What a binder needs to hold a MoaD/ThiS family protein

The target is a MoaD/ThiS family protein from Bacteroidota, and the binder is an antibody Fv made of two chains, VH and VL, each numbered sequentially.

Target sequence: MTITVLMFGRIAELTGAQRQTLHDIPDTNRLQQHVTQMYPDMANLTYSIAVNTVMIRENTALTDGDTIALMPPFSGG
Parent sequence at the start: VH: QVQLQQPGAEVVKPGASVRLSCKASGYTFTMYFMNWVKQRPGQGLEWIGNILPGIGLTNHNEKFKSKATLTADTSSSTAYMQLSSLTSDDSAVYYCARLDLDDGALDYWGQGTTLTVSS VL: DVQMTQSPASLSVSVGETVTITCRASENINGNLAWYQQKQGKSPQLLVYAASNLAAGVPSRFSGSGSGTQYSLKINSLQSEDFGSYYCQHTDPYSLTFGSGTKLEIK

Computed backbone of the complex, before any changes:
């Protein structure tokens, strides 16, 4: 099971990539855990998640071929 | 150079639909929200909605959710806004503008399309 | 949704004066506020982002300030090219809200 993760703004700077392919991540909570494990500085960054065309607010199951966008909040200071 | 190109004017009849275009160049089109802003003559700026072209995510001002349909063609780097059931209240200048996600601000603007809804 | 109250609606001032325009949010917006200038017949242009950062190429006579619910744009030593309309704008999280605008006219 393969997903594509798109990283925007300062997220792309922190991770060093605009796009990443990940395997065997079953839901968005596990995605966030994976991202924090790989990039500890992401733990203190509030960001929004979209799955395909939809902003999500709760843990969401992921399926093969899903595209996930990680979007920072804009800077407030 | 970032550029957002819009046609200068459109004239349409009440009750019709129109599709306004915004052709982007000079940046990665799929990686920035494209926003649409309405300005009636002598009035302020009113946000309509936006689209993230890479995934098709849209956000709308609730006032415009049934009026405006936002799409994008990534192969031509062109954002579109379709306005339906046109009335004289839809006569306005419509801008496209790019949102910088880190700054939370519209850093580049199109020149605007003047839409006239006239019998 | 956050409501943005901008004041004054218009100002009549002379070249060389100092001008302050304010924008008040209905709730704390944590500095997530931008300012735009629109000259007559032209597209808006970004002046300030994140409450206090000047956009590239904006003269230093412009400054933004504020926090919480209260924000200001200040123009020191007004120049003839500064006349026009000014708008504040908030983004949350990717939806935008504009203030009602301030028209700055020559006295």
């Amino acid at each position: 099971m393969t997903i594509t993760v798109l990283m925007f703004g300062r997220i792309a700077e922190l991770t060093g990539a605009q796009r990443q392919t990940l395997h065997d991540i079953p839901d968005t909570n596990r995605l966030q855990q994976h991202v924090t494990q790989m990039y500890p500085d992401m733990a203190n960054l509030t960001y929004s998640i979209a799955v395909n065309t939809v902003m999500i607010r709760e843990n969401t199951a992921l399926t093969d071929g899903d595209t996930i966008a990680l979007m920072p909040p804009f800077s407030g200071g | 150079q970032v550029q957002l190109q819009q046609p200068g004017a459109e004239v349409v009849k009440p009750g019709a639909s129109v599709r306004l275009s915004c052709k982007a160049s000079g940046y990665t089109f799929t990686m920035y929200f494209m926003n649409w802003v309405k300005q009636r003559p002598g009035q302020g700026l009113e946000w309509i909605g936006n689209i993230l072209p890479g995934i098709g995510l849209t956000n709308h001002n609730e006032k415009f959710k049934s009026k405006a349909t936002l799409t994008a063609d990534t192969s031509s780097s062109t954002a579109y806004m379709q306005l339906s059931s046109l009335t004289s209240d839809d006569s306005a200048v419509y801008y496209c503008a790019r949102l910088d996600l880190d700054d939370g601000a519209l850093d580049y603007w199109g020149q605007g399309t003047t839409l006239t809804v006239s019998s | 949704d956050v409501q943005m109250t901008q004041s004054p609606a218009s100002l009549s001032v002379s070249v060389g004066e100092t001008v302050t325009i304010t924008c008040r949010a209905s709730e704390n917006i944590n500095g997530n506020l931008a300012w735009y200038q629109q000259k007559q017949g032209k597209s808006p242009q970004l002046l300030v982002y994140a409450a206090s950062n000047l956009a590239a190429g904006v003269p230093s006579r412009f400054s933004g300030s504020g926090s919480g619910t209260q924000y200001s744009l200040k123009i020191n030593s007004l120049q003839s090219e500064d006349f026009g309309s000014y708008y504040c704008q908030h983004t949350d999280p990717y939806s935008l809200t504009f203030g009602s605008g301030t028209k700055l006219e020559i006295k």

Every structure and every outcome below is computed, a model's estimate of binding and not a laboratory measurement.

Problem: In CDR-L3 of VL, the first trial makes the replacement Y to F at position 94. The ring stays and the hydroxyl goes. What does the hydroxyl contribute here?

Solution: The replacement is a poorer predicted binder, so the parent sequence keeps Y94. That tyrosine rests against the target's M55 and M71, and its side chain hydrogen-bonds to the backbone of P72. F94 cannot make that bond, and the model does not place it reliably. Losing the polar group probably costs more than the retained ring gives back.

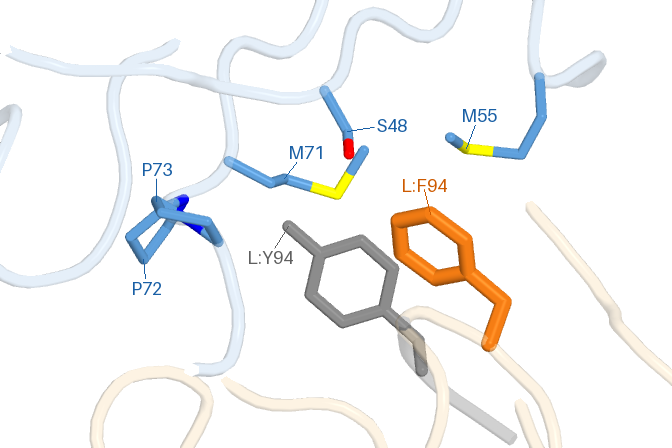
Close-up of VL Y94F, with the old side chain in gray, the new one in orange and the target's S48, M55, M71, P72 and P73 in blue. In every panel, a dashed line is a polar contact in that particular model; the text counts only contacts that most of the models share.

Problem: Now CDR-H2 of VH, with L to M at position 57. Both side chains are hydrophobic, but methionine is longer and more flexible. Does the target distinguish them?

Solution: Hardly: the two rank about level, and L57 stays. Leucine touches the target's T53, V54, M55 and M71, while methionine keeps only T53 and M55. Elsewhere VH L99 gains F74 and VH F33 loses M71. The likely reading is that one greasy side chain substitutes for another here.

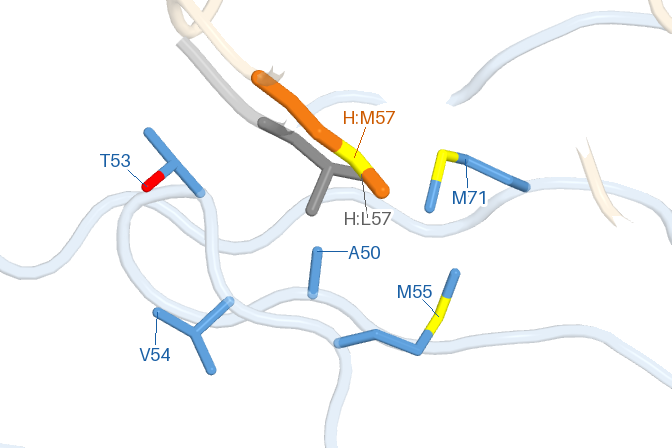
Close-up of VH L57M, with the target's A50, T53, V54, M55 and M71.

Problem: Two replacements come together: I to L at position 55 in CDR-H2 of VH, and N to V at position 32 in CDR-L1 of VL. One reshapes a hydrophobic side chain; the other swaps a polar one for a hydrophobic one. What is their joint effect?

Solution: There is no clear predicted change, and neither is carried forward. I55 only skims the target, whereas L55 settles against L6, N52, T67 and A69. V32 touches F74, just as N32 does. The added contacts in VH bring no visible benefit, and the pair cannot show whether one replacement offsets the other.

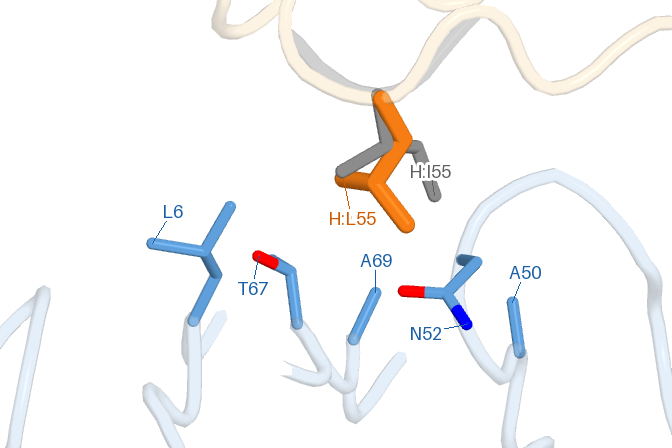
Close-up of VH I55L, with the target's L6, A50, N52, T67 and A69.

Problem: The next trial adds bulk in two loops: G to L at position 104 in CDR-H3 of VH, and T to W at position 91 in CDR-L3 of VL. Is there room for both?

Solution: The pair ranks lower, and the parent sequence stands. G104 lies at the edge of contact with the target's F74, and T91 rests on that same residue. Neither new side chain is placed reliably, so the contacts do not explain the loss. Crowding is a plausible cause, but the blame cannot be divided.

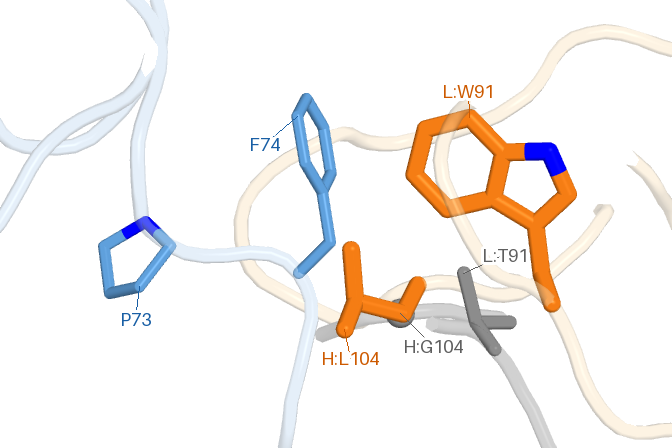
Close-up of VH G104L and VL T91W, with the target's P73 and F74.

Problem: In CDR-H3 of VH, L to M at position 101 exchanges a branched hydrophobic side chain for a longer, unbranched one. How does the extra reach matter?

Solution: The modelled interface improves, and M101 joins the parent sequence. L101 touches only the target's F8; M101 keeps F8 and adds M71 and P72. Its length probably lets it cover more of this hydrophobic surface.

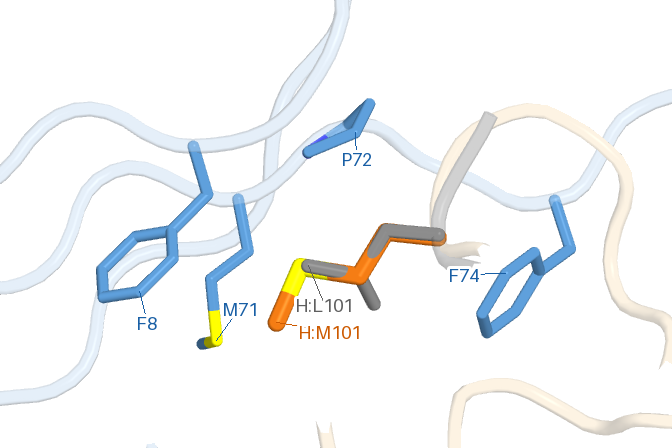
Close-up of VH L101M, with the target's F8, M71, P72 and F74.

Problem: Back at position 94 in CDR-L3 of VL, the replacement is Y to E. An aromatic ring gives way to a negative charge. What does the target offer a charge here?

Solution: E94 is superior by the score and is carried forward. Y94 touches M55, M71 and F74 and hydrogen-bonds through its side chain to the backbone of P72. E94 keeps only M55 but forms a salt bridge with the target's R57. That pairing of opposite charges, which neither tyrosine nor phenylalanine can make, is the likely compensation.

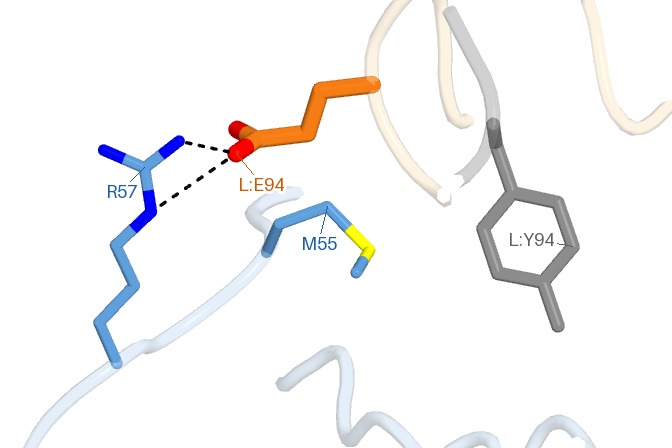
Close-up of VL Y94E, with the old binder laid onto the new pose and the target's M55 and R57.

Problem: In CDR-H3 of VH, D to G at position 102 strips away the whole side chain. How much of this position's work does the side chain do?

Solution: A large predicted loss follows, and D102 stays. The aspartate sits against the target's G9 and R10, forms a salt bridge with R10, and hydrogen-bonds to R10 through both its side chain and its backbone. It also lies near E13, a like charge. G102 keeps only backbone bonding, now to S75. Losing the charge that faces R10 is the probable reason.

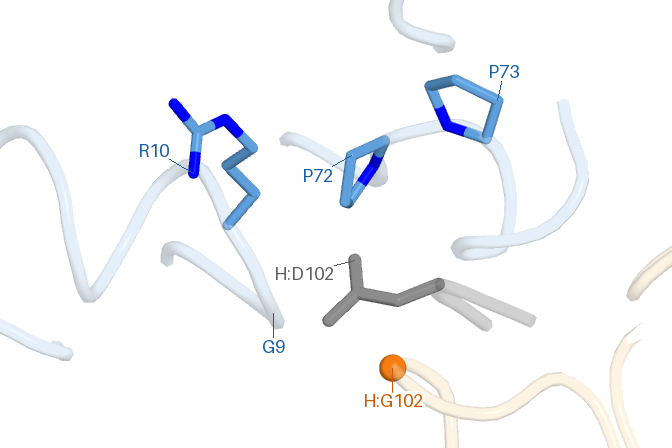
Close-up of VH D102G, with the target's G9, R10, P72 and P73.

Problem: At the same position, D to L puts back bulk but no charge. Can hydrophobic size stand in for the aspartate?

Solution: L102 is a poorer predicted binder, and D102 remains. Leucine touches G9 and E13, but the salt bridge and hydrogen bonds to R10 are gone. VH M101 also loses M71 and P72. Bulk seems a weak substitute, since leucine cannot pair with the arginine.

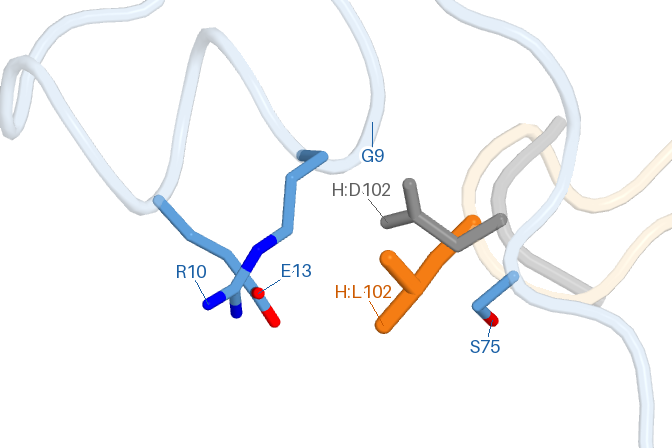
Close-up of VH D102L, with the old binder laid onto the new pose and the target's G9, R10, E13 and S75.

Problem: Two VH replacements arrive together: L to I at position 57 in CDR-H2, and D to S at position 102 in CDR-H3. Serine is polar but uncharged. Is polarity enough, with isoleucine alongside?

Solution: The pair ranks far lower, and both parent residues stay. S102 hydrogen-bonds to the target's E13 but loses every listed link to R10. I57 touches T53, where L57 reaches M55 and M71. The missing charge at 102 is a likely contributor, though the share due to I57 is unknown.

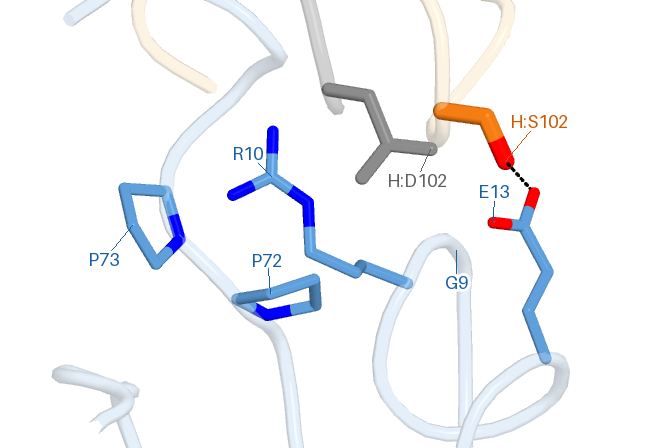
Close-up of VH D102S, with the target's G9, R10, E13, P72 and P73.

Problem: In CDR-L3 of VL, P to Y at position 93 replaces a compact ring with a large aromatic one carrying a hydroxyl. How does the neighbouring surface receive it?

Solution: The replacement brings a predicted gain, and Y93 enters the parent sequence. P93 touches the target's S48, M55 and F74. Y93 holds F74, adds M71, and hydrogen-bonds through its side chain to the backbone of P72. Tyrosine probably suits the site by joining aromatic surface to a polar group.

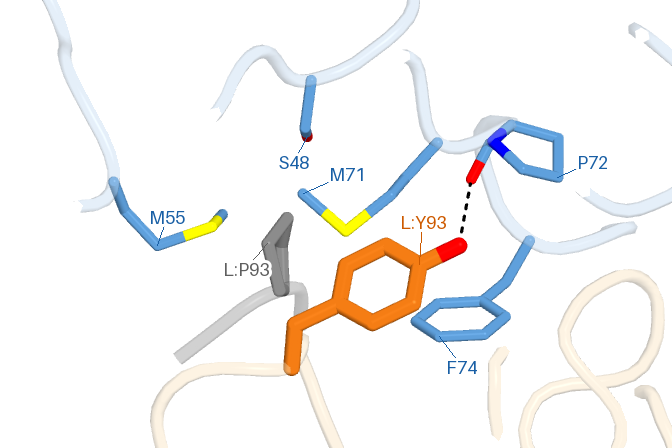
Close-up of VL P93Y, with the target's S48, M55, M71, P72 and F74.

Problem: In CDR-H3 of VH, D to A at position 102 trims the side chain to a single methyl. What happens if the backbone bonds survive?

Solution: The modelled interface deteriorates sharply, and D102 stays. In the current parent sequence, the aspartate touches G9 and R10, its side chain hydrogen-bonds to the backbone of R10, and its backbone bonds to S75. A102 keeps the S75 bonds and nothing else. This points to the acidic side chain, not the backbone, as the part that matters.

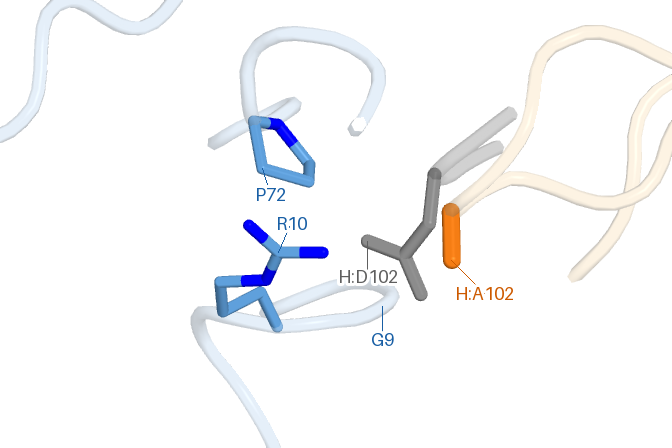
Close-up of VH D102A, with the target's G9, R10 and P72.

Problem: In CDR-H2 of VH, G to I at position 56 adds a bulky, branched side chain to a flexible residue. Does it find a use?

Solution: I56 is inferior by the score, and G56 is kept. Both residues come only marginally near the target's T53, while neighbouring VH I55 loses T67. These contacts do not really explain the result; a stiffer loop is one possibility.

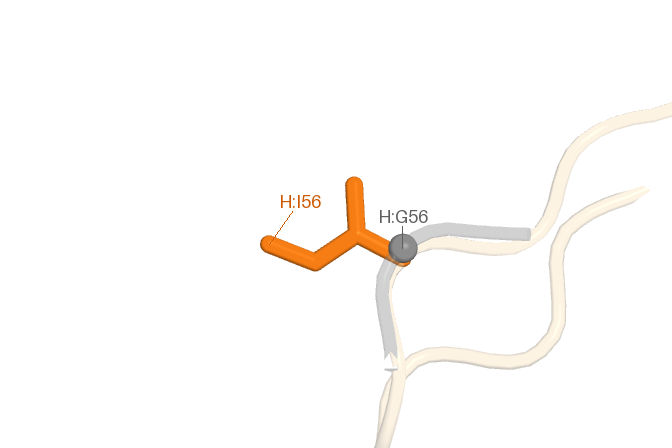
Close-up of VH G56I, where no target residue is near enough to be drawn.

Problem: In CDR-L3 of VL, Y to N at position 93 keeps a polar group but gives up the aromatic ring. Which matters more?

Solution: N93 ranks far lower, and Y93 stays. The tyrosine's contacts with M71 and F74 and its hydrogen bond to the backbone of P72 all vanish, leaving asparagine only close to P72 and P73. It is probably too small and too polar for this hydrophobic patch.

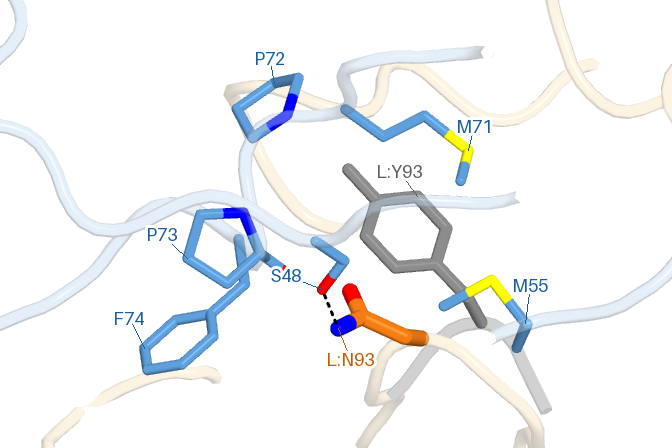
Close-up of VL Y93N, with the target's S48, M55, M71, P72, P73 and F74.

Problem: One trial combines F to W at position 33 in CDR-H1 of VH with N to G at position 32 in CDR-L1 of VL. One side chain grows and the other disappears. What is the net result?

Solution: It is a large predicted loss, and neither is carried forward. W33 still touches the target's M71, as F33 does. G32 gives up N32's contact with F74 and sits only near S75 and G76. The lost side chain may contribute, but the trial cannot separate it from the larger tryptophan.

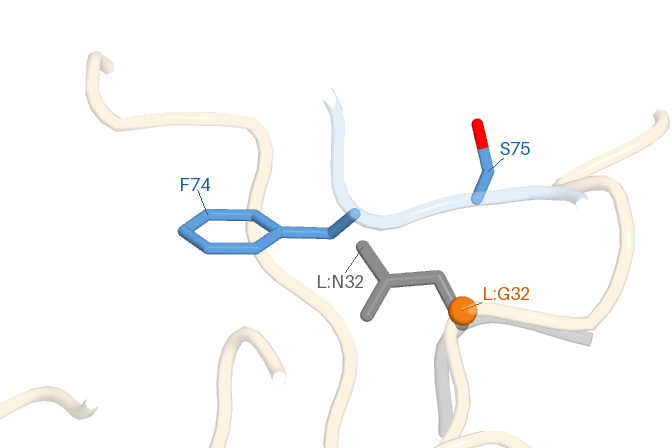
Close-up of VL N32G, with the target's F74 and S75.

Problem: Two VL replacements are paired: N to T at position 32 in CDR-L1, and Y to I at position 93 in CDR-L3. Can an aliphatic side chain do the tyrosine's job?

Solution: The pair is a much poorer predicted binder, and the parent sequence is unchanged. T32 keeps N32's contact with F74. I93 also holds F74 but loses M71 and the hydrogen bond to the backbone of P72. Isoleucine's lack of a polar group may explain much of the loss, though T32 is not cleared.

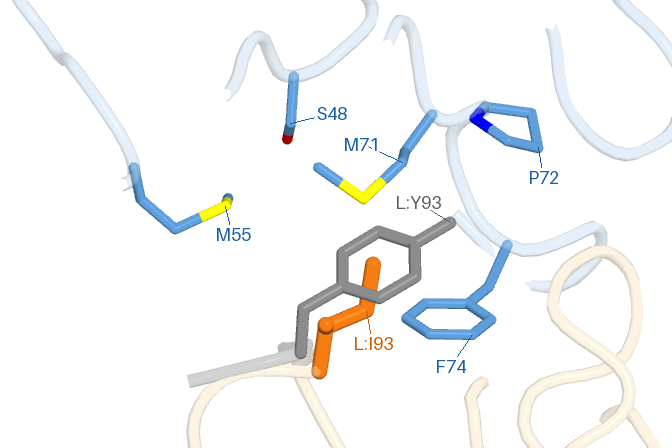
Close-up of VL Y93I, with the target's S48, M55, M71, P72 and F74.

Problem: Two CDR-H2 replacements in VH are made together: G to A at position 54, and L to M at position 57. What do a small methyl and a flexible side chain do as a pair?

Solution: The pair ranks higher, and both A54 and M57 are carried forward. G54 has no steady contact, while A54 just approaches the target's L6 and F8. M57 keeps T53 and M55 but drops V54. The contacts barely account for the gain. M57 alone made no clear difference in the starting sequence, but A54 was never tried alone, so the credit stays shared.

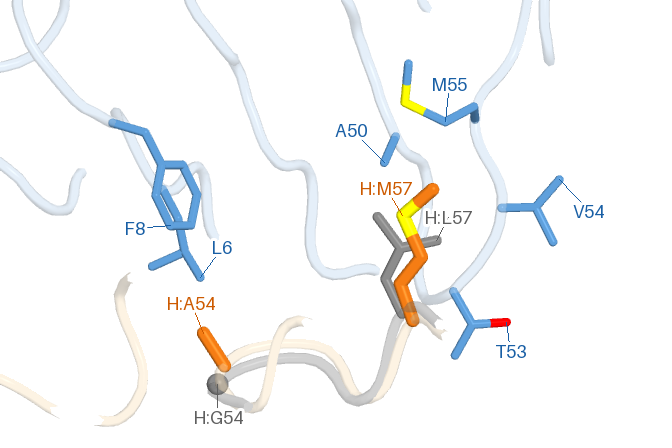
Close-up of VH L57M and G54A, with the target's L6, F8, A50, T53, V54 and M55.

Problem: The replacements are L to F at position 99 in CDR-H3 of VH and T to A at position 91 in CDR-L3 of VL. One enlarges a hydrophobic side chain, the other shrinks a polar one. Where does the balance fall?

Solution: The score is essentially unchanged, and neither is adopted. F99 touches the target's F74, as L99 does, while A91 retreats to its margin. VL Y93 picks up S48 and P72. The two effects may cancel, or neither may matter much.

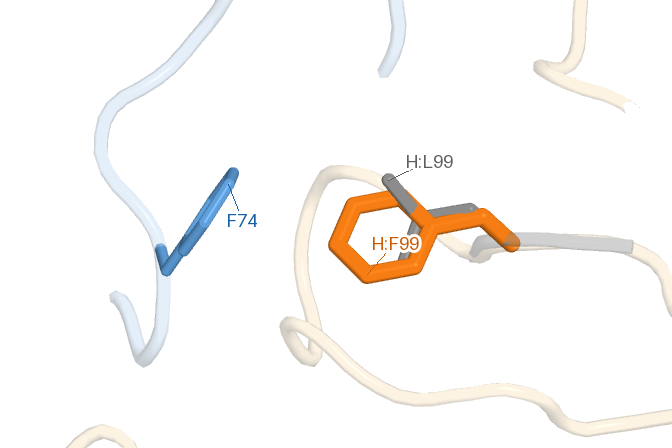
Close-up of VH L99F, with the target's F74.

The overall best is therefore the parent sequence carrying VH G54A, L57M and L101M with VL P93Y and Y94E, and it is a far better predicted binder than the starting sequence.

Final sequence: VH: QVQLQQPGAEVVKPGASVRLSCKASGYTFTMYFMNWVKQRPGQGLEWIGNILPAIGMTNHNEKFKSKATLTADTSSSTAYMQLSSLTSDDSAVYYCARLDMDDGALDYWGQGTTLTVSS VL: DVQMTQSPASLSVSVGETVTITCRASENINGNLAWYQQKQGKSPQLLVYAASNLAAGVPSRFSGSGSGTQYSLKINSLQSEDFGSYYCQHTDYESLTFGSGTKLEIK

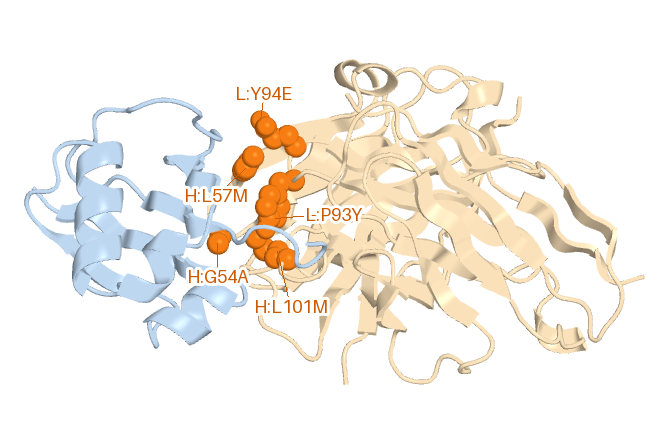
The whole final complex, with the target in pale blue, the binder in pale orange and the side chains that differ from the start as orange spheres.

What, then, does this target want from a binder? The predictions favor an acidic side chain at VH 102, facing R10: glycine, alanine and leucine each rank lower there, and serine does so in a pair. They favor tyrosine at VL 93, where an aromatic ring meets M71 and F74 and a polar group reaches the backbone of P72. Asparagine fails there alone, and isoleucine fails in a pair. At VL 94 they favor glutamate, which can pair with R57; phenylalanine, with neither charge nor hydroxyl, does worse than tyrosine.

Hydrophobic side chains suit the rest of the surface. Methionine at VH 101 covers F8 and M71, and VH 57 accepts leucine or methionine near T53 and M55. Alanine at VH 54 is favored only in company with M57. The predictions advise against isoleucine at VH 56, and urge caution with bulk at VH 104 and VL 91, or with changes at VH 33 and VL 32, where losses came from pairs that were never separated.